Fitting a minibinder to L(+)-tartrate dehydratase

A surface that mixes charged side chains, exposed backbone and hydrophobic patches poses a chemical problem: a binder must cover the greasy parts without stranding polar groups away from water. Here that surface belongs to the alpha subunit of bacterial L(+)-tartrate dehydratase, and the binder has 64 residues and two helices. All structures and binding outcomes below are computer predictions, not measurements.

Target sequence: MELKTQILEMIRLSSTNLSADVEKAIIDAAAKEDEGSPAKNALNTIVENIKLARQQSTPICQDTGALIFYVDYKAGGEEKVYIDAIGEAVKVATAKQYLRPNAVDPVTGKNSGNNTGTNAPYIHFHQWDKDYTRIRFMQKGGGCENCGTQYRLPDITLGAGRDLKGVRKCIIDAIYNAQGQGCAPGIIGVGIGGDRALSHILAKEQLFRKMGERNIDPEIAALEENVLKDINKLGIGPMGFGGKTTALEVFIGYQHRHPATFYVSIAYMCWANRRKMMTIKDGEVTYA

Starting binder: DREEALKKIFKVSDKAYEIFKENNGSISSMHEAFFYYEEFNEYGYEFLKELNKDKYLKVLDDDD

Folding the sequences together gives this model.
Amino acid sequence: MELKTQILEMIRLSSTNLSADVEKAIIDAAAKEDEGSPAKNALNTIVENIKLARQQSTPICQDTGALIFYVDYKAGGEEKVYIDAIGEAVKVATAKQYLRPNAVDPVTGKNSGNNTGTNAPYIHFHQWDKDYTRIRFMQKGGGCENCGTQYRLPDITLGAGRDLKGVRKCIIDAIYNAQGQGCAPGIIGVGIGGDRALSHILAKEQLFRKMGERNIDPEIAALEENVLKDINKLGIGPMGFGGKTTALEVFIGYQHRHPATFYVSIAYMCWANRRKMMTIKDGEVTYA
Amino acid sequence: DREEALKKIFKVSDKAYEIFKENNGSISSMHEAFFYYEEFNEYGYEFLKELNKDKYLKVLDDDD
Repeated sequence: MELKTQILEMIRLSSTNLSADVEKAIIDAAAKEDEGSPAKNALNTIVENIKLARQQSTPICQDTGALIFYVDYKAGGEEKVYIDAIGEAVKVATAKQYLRPNAVDPVTGKNSGNNTGTNAPYIHFHQWDKDYTRIRFMQKGGGCENCGTQYRLPDITLGAGRDLKGVRKCIIDAIYNAQGQGCAPGIIGVGIGGDRALSHILAKEQLFRKMGERNIDPEIAALEENVLKDINKLGIGPMGFGGKTTALEVFIGYQHRHPATFYVSIAYMCWANRRKMMTIKDGEVTYA
Repeated sequence: DREEALKKIFKVSDKAYEIFKENNGSISSMHEAFFYYEEFNEYGYEFLKELNKDKYLKVLDDDD
């Protein structure tokens, strides 16, 4: 089966189906809200939309968003093979209306019409030591992308020192400033350390983790759990209308940093967490 | 006035839900409902931040 056809199916699944773990988290959040509240109404509307999109194979959200691919290829792989297959799959997916055209030239304002353009769709390549290739895909809406931010610690205004307590304050501050703009309830990815670019990449990669998954590092796992509880005390609620659930999850990664720098990057993903993964091993493809 | 803006927020929620139902429950119907409140978007998020400020400060300060 051709690689572009396999990627096209991944795109279709991502666009039309919300993963069961995220859907369950939204249903559970709806159950916690007071009867008749704006929060409960919004969450129930979201649940109905998810069911209809799956039944009809229609997009979960009209904002296709940025199309972002992460390719972890085994030794001997050629990046151009994936560039070509991804580009063709994206064009076909757009023609089939799984995706709306969301690739605009920032100089001319012209929409390409097929979700391709200069460095679009976005592809991050990493050669790894495993004997298989993995492709991860996410569709990140413009509203939630705009809610992403980066801190440099220490942050004197925030009172955030160069430690995990300071990281906690950055996350809470970022979500407070976002309010409902990212289409709360959100899924929050955090990247600690690296340089400025790597910090943002790490934050966004956290958005692929399964709901309920904790970091293997117990200090980070505790931070993930505690910050999620703190965020949900803010009262921002679904779509910013108030309520008990502002975020569904917080996923934190870290990496080494220069001793003079300490970056904390926040990636905000809306409840429509459109992500999919495919694994290619010995010619066999699996989707997750 | 905070009370007046808050009443607008609740009315938006009900209106968005009605538009959602009228358009067969698609999420895009909720996005269309929100465009009506362009005036709210300009000032609304700053207002919501003020409403949540005390909770934010309390949560921020409680960092055991």

Each round makes substitutions in the current lead, the best design so far, and is judged against it.

Round 1. Problem: What does I9M+M30Y, one substitution in each helix, do? Solution: It is predicted to be neutral, so the starting design stays. The binder's Met9 rests against target Phe241, which isoleucine only grazes, while Tyr30 gives up a faint contact with target Met239.

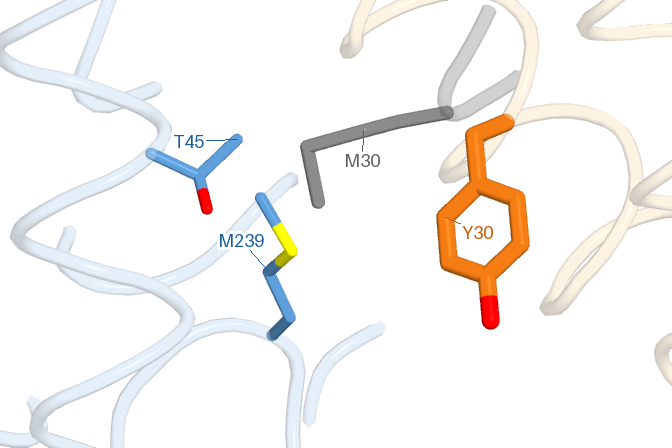
M30Y near target Thr45 and Met239, with the old side chain gray, the new one orange and target residues blue. The close-ups each come from a single predicted structure, whose polar contacts are dashed; some don't hold up in repeat predictions, and the text doesn't count them.

Round 2. Problem: How does Y17H+S26A, in helix 1 and the following loop, fare? Solution: Predicted binding is about the same, and the pair is dropped. Histidine turns a glancing contact with target Thr45 into a hydrogen bond, which may only replace one made with water. Alanine, like serine, hardly reaches target Asn49.

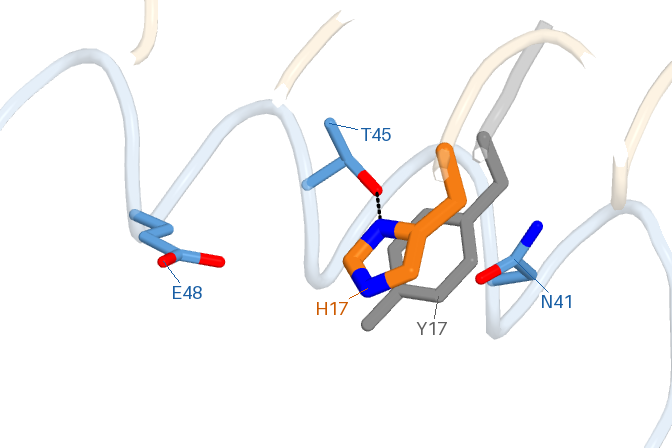
Y17H with target Asn41, Thr45 and Glu48.

Round 3. Problem: What about Y17V+D63K, which includes a charge reversal at the end of helix 2? Solution: The prediction is neutral, and the current lead stands. Valine settles against target Asn41. Lysine loses aspartate's contact with target Arg168 and its salt bridge to target Lys169, suggesting that this bridge is dispensable or its loss is offset.

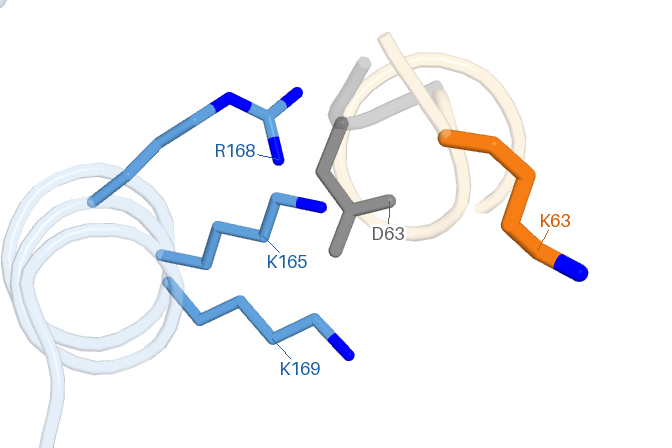
D63K with target Lys165, Arg168 and Lys169.

Round 4. Problem: What happens when F10R+E38K adds positive charge to both helices? Solution: The pair is predicted to improve binding and is carried forward. Where phenylalanine only brushes target Pro38, arginine lies against it and hydrogen-bonds to the backbone of target Gly36. Lysine reaches target Cys183, whereas glutamate has no steady partner. The binder also shifts and gains contacts elsewhere, so neither substitution can take sole credit.

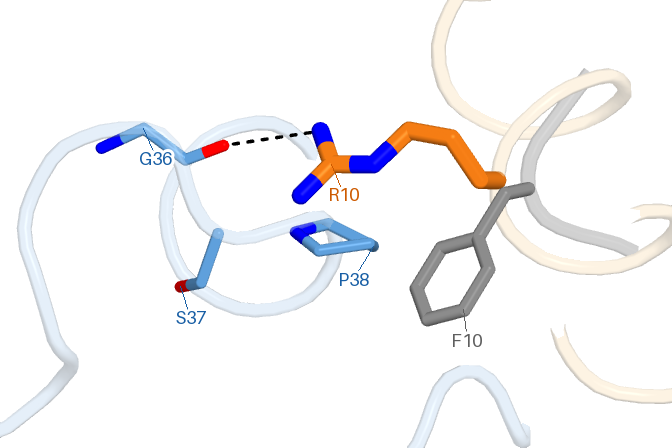
F10R with target Gly36, Ser37 and Pro38.

Round 5. Problem: How does F20R+D63L, in helix 1 and at the end of helix 2, compare? Solution: It is predicted to be beneficial and becomes the current lead. Arginine loses phenylalanine's contact with target Glu48 but adds a hydrogen bond to target Thr45. Leucine trades aspartate's salt bridge, now with target Arg168, for packing against that residue and target Lys169. Their long hydrocarbon stems plausibly suit leucine, though either substitution could drive the gain.

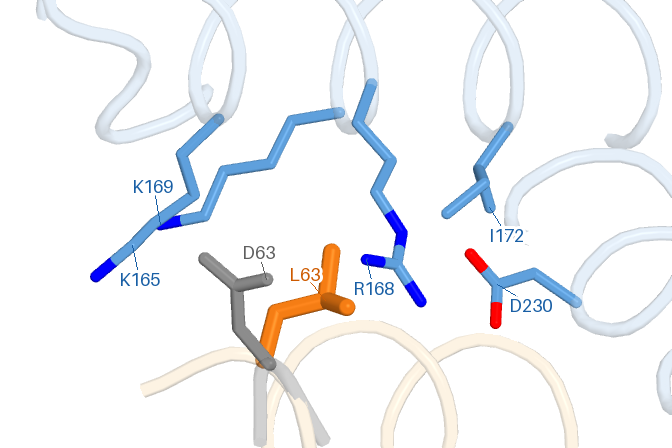
D63L with target Arg168, Lys169 and their neighbours.

Round 6. Problem: What follows from L48N+L63Y in helix 2? Solution: The pair is predicted to impair binding severely and is discarded. Binder position 48 is peripheral with either side chain. Tyrosine keeps leucine's contact with target Arg168 but loses target Lys169. The ring may fit poorly, or asparagine may weaken the helix.

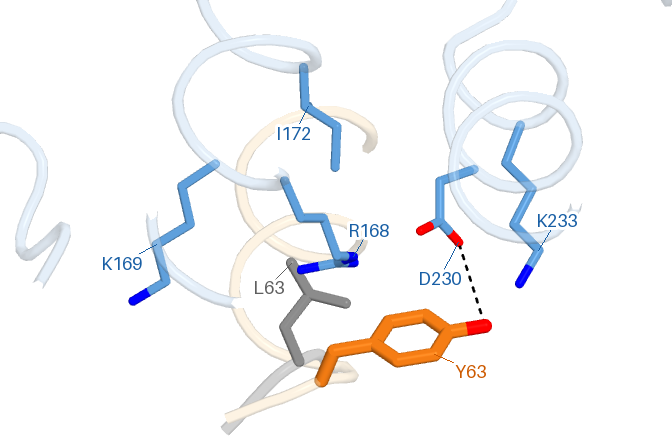
L63Y with target Arg168, Lys169 and Ile172.

Round 7. Problem: What is the effect of R20K+H31L, one in each helix? Solution: It is predicted to be strongly deleterious, so the current lead stays. Lysine forms a salt bridge with target Glu48 but lacks arginine's hydrogen bond to target Thr45. Leucine cannot reproduce histidine's hydrogen bonds to the target's Asn49 and Ile60 backbone. These lost bonds probably outweigh the new charge pair.

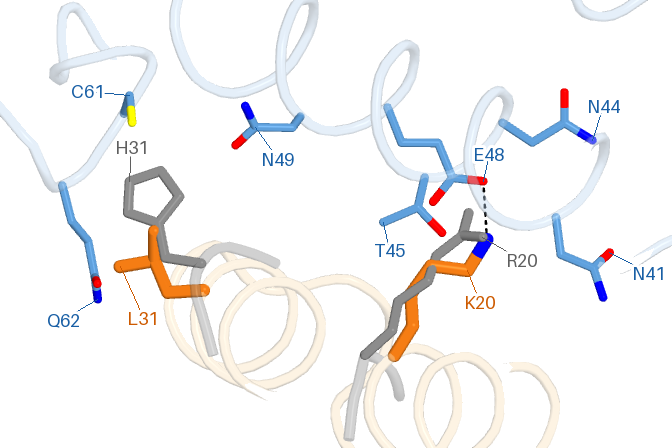
R20K+H31L with target Thr45, Glu48, Asn49, Cys61 and Gln62.

Round 8. Problem: How does helix 2 take N52D+K53G? Solution: Predicted binding falls sharply, and neither is kept. Aspartate retains asparagine's hydrogen bond to target Gln179 but leans on the target's Tyr176 instead of Ile236. Binder position 53 stays marginal. The binder shifts, and helix 1 loses contacts with target Gly36, Pro38 and Phe241. Glycine may loosen the helix, or the new charge may be unwelcome.

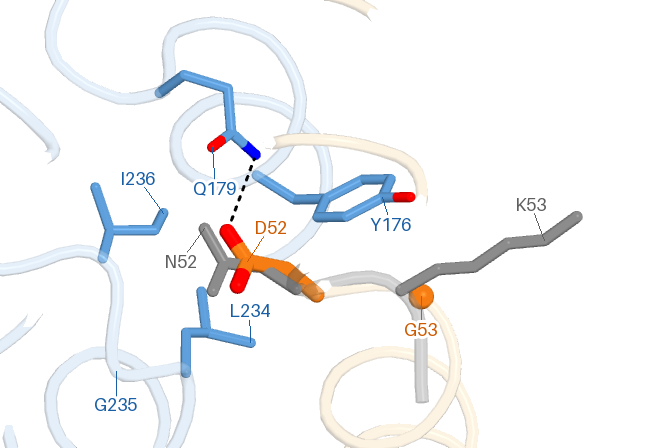
N52D+K53G with target Tyr176, Gln179 and Ile236.

Round 9. Problem: What does S13T+K49H, spanning both helices, bring? Solution: A large predicted loss of binding rules it out. Threonine touches target Pro38 and Phe241 just as serine does. Histidine keeps the backbone hydrogen bond with target Tyr176 but loses lysine's packing there and its hydrogen bond to target Asn177. Lysine's reach may matter, although threonine could also contribute.

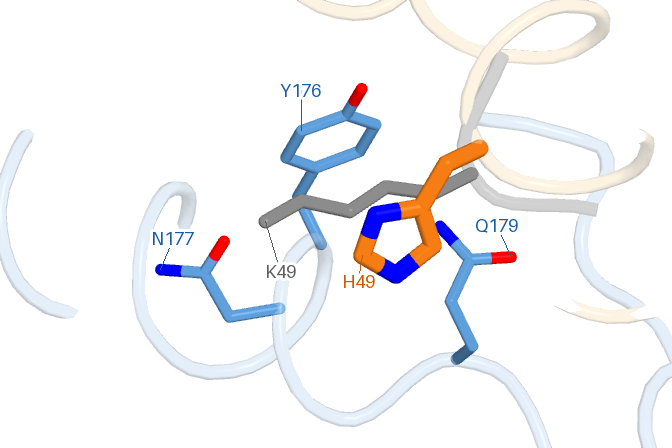
K49H with target Tyr176, Asn177 and Gln179.

Round 10. Problem: And S13T+Y56Q, with its second substitution further along helix 2? Solution: This is predicted to be highly deleterious and is set aside. The binder cannot be placed reliably, so its new contacts are unknown. In the current lead, Tyr56 lies against target Ile172, Asp173, Tyr176 and Leu234 and hydrogen-bonds to that aspartate. Losing the ring is a plausible cause, but S13T, shared with the previous round, remains a suspect.

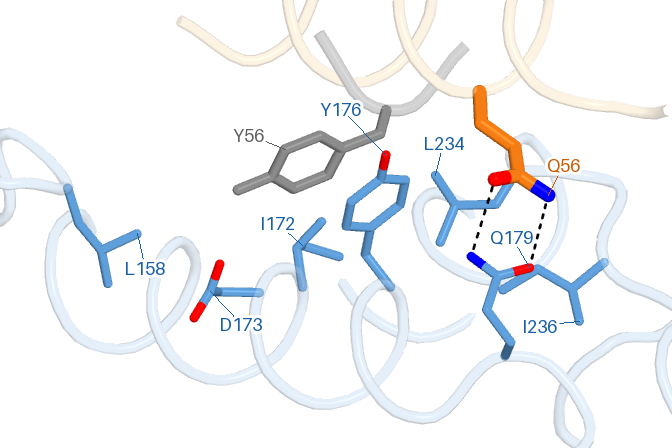
Y56Q with target Ile172, Asp173, Tyr176 and Leu234.

Round 11. Problem: What comes of replacing two helix 2 aromatics with Y37I+F40W? Solution: Binding is predicted to improve, and both join the current lead. Isoleucine keeps tyrosine's contacts with target Met239 and Phe241 while releasing target Ala42. Tryptophan extends phenylalanine's coverage from the target's Phe241 to Gly240. Together they may match this hydrophobic loop more closely.

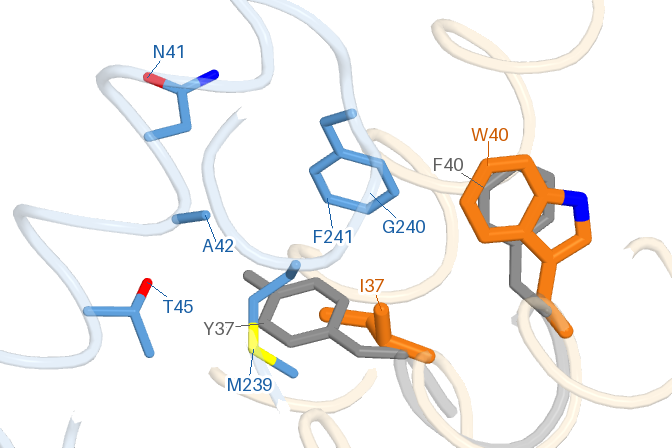
Y37I+F40W with target Ala42, Met239, Gly240 and Phe241.

Round 12. Problem: How does R20E+L48I, reversing a charge in helix 1, perform? Solution: It is predicted to impair binding and is not adopted. Glutamate still hydrogen-bonds to target Thr45, and isoleucine remains peripheral, so the local contacts do not explain the result. Repulsion from nearby target Glu48 is possible. Elsewhere, contacts with target Gly240 and Ile236 disappear.

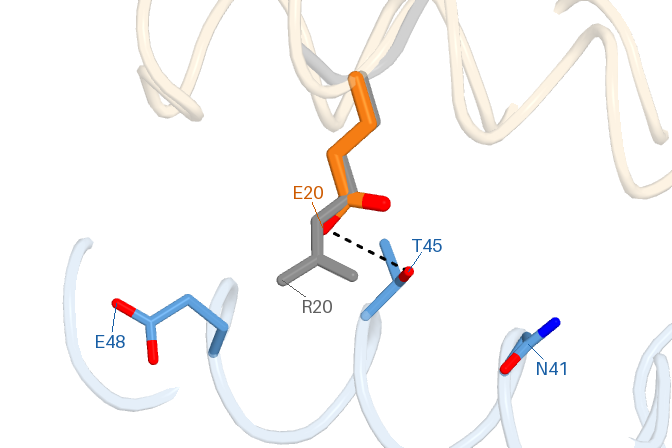
R20E with target Asn41, Thr45 and Glu48.

Round 13. Problem: What does M30I+N41Q do in helix 2? Solution: The predicted effect is neutral, leaving the current lead in place. Isoleucine keeps methionine's contacts with target Glu48 and Asn49 and exchanges the target's Leu52 for Thr45. Glutamine preserves asparagine's hydrogen bond to the target's Met239 backbone and adds one to its Gln181 backbone. Binder Trp40 loses target Gly240, perhaps cancelling any gain.

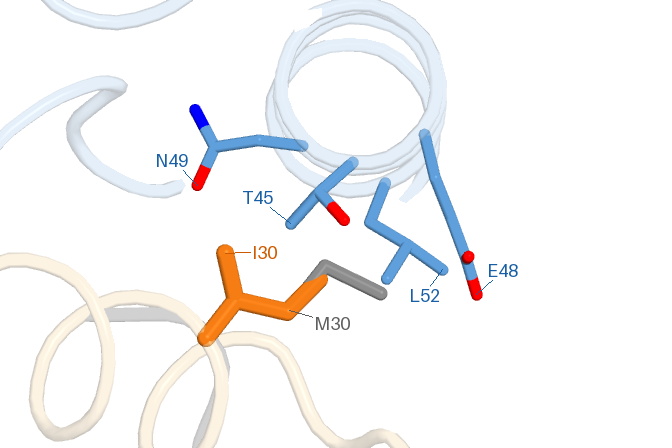
M30I with target Thr45, Glu48, Asn49 and Leu52.

Round 14. Problem: Where does N41D+Y56F, also in helix 2, leave the design? Solution: It is predicted to impair binding greatly and is rejected. Aspartate lacks asparagine's hydrogen-bond donor and loses its hold on target Gly180 and the target's Met239 backbone. Phenylalanine keeps tyrosine's packing but cannot hydrogen-bond to target Asp173. Since the shapes change little, polar chemistry is the likely cause, at either position or both.

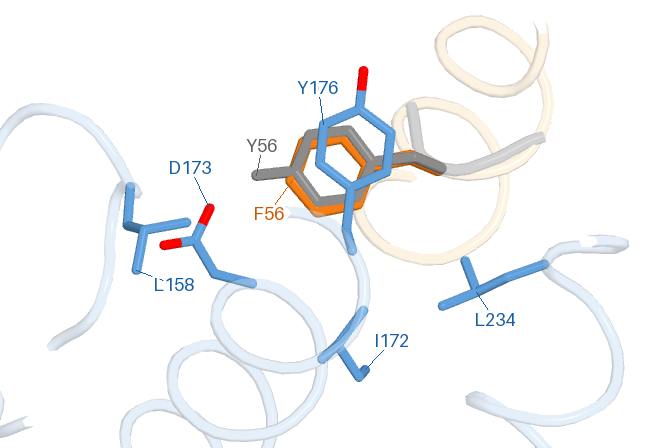
Y56F with target Ile172, Asp173, Tyr176 and Leu234.

Round 15. Problem: What results from M30I+D64S, which also alters the binder's C-terminal residue? Solution: The pair is predicted to be neutral and is not retained. Isoleucine again meets target Glu48 and Asn49. Serine forfeits aspartate's salt bridges to target Lys165 and Lys169, which may be worth little at an exposed chain end.

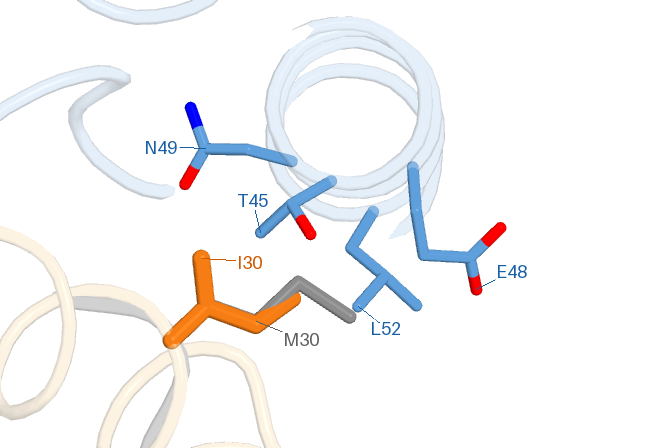
M30I beside target Thr45, Glu48, Asn49 and Leu52.

The best design is the one from round 11, carrying F10R+F20R+Y37I+E38K+F40W+D63L. Its predicted binding is far better than the starting binder's, and its interface is modelled with confidence.

Final binder: DREEALKKIRKVSDKAYEIRKENNGSISSMHEAFFYIKEWNEYGYEFLKELNKDKYLKVLDDLD

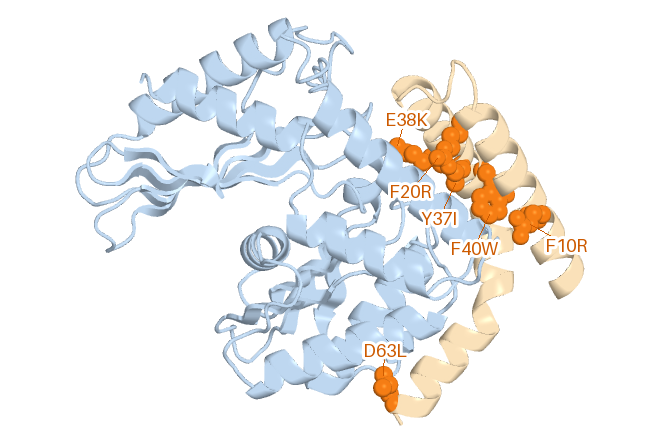
The final complex, with the target pale blue, the binder pale orange and side chains that differ from the start as orange spheres.

What does this target want? Substitutions come in pairs throughout, so preferences at single positions are inferences. The predictions favor hydrophobic cover for the target's Met239 to Phe241 loop, supplied by binder Ile37 and Trp40, and binder Leu63 against the stems of target Arg168 and Lys169. Binder Tyr56, Val59 and Leu60 cover the patch around target Ile172.

They also favor well-placed hydrogen-bond donors. On the binder, Arg10 and Arg20 reach target Gly36 and Thr45, while His31, Asn41, Lys49, Asn52 and the Tyr56 hydroxyl fasten helix 2, with Lys38 adding a contact to target Cys183. Binder positions 17, 26, 30 and 64 appear tolerant of the changes tried.

The predictions argue against removing those donors, placing acids at binder positions 20, 41 or 52, or putting poor helix formers in helix 2. Threonine at binder position 13 and tyrosine at 63 also warrant caution. Here, close packing and matched hydrogen bonds seem a better guide to predicted binding than salt bridges.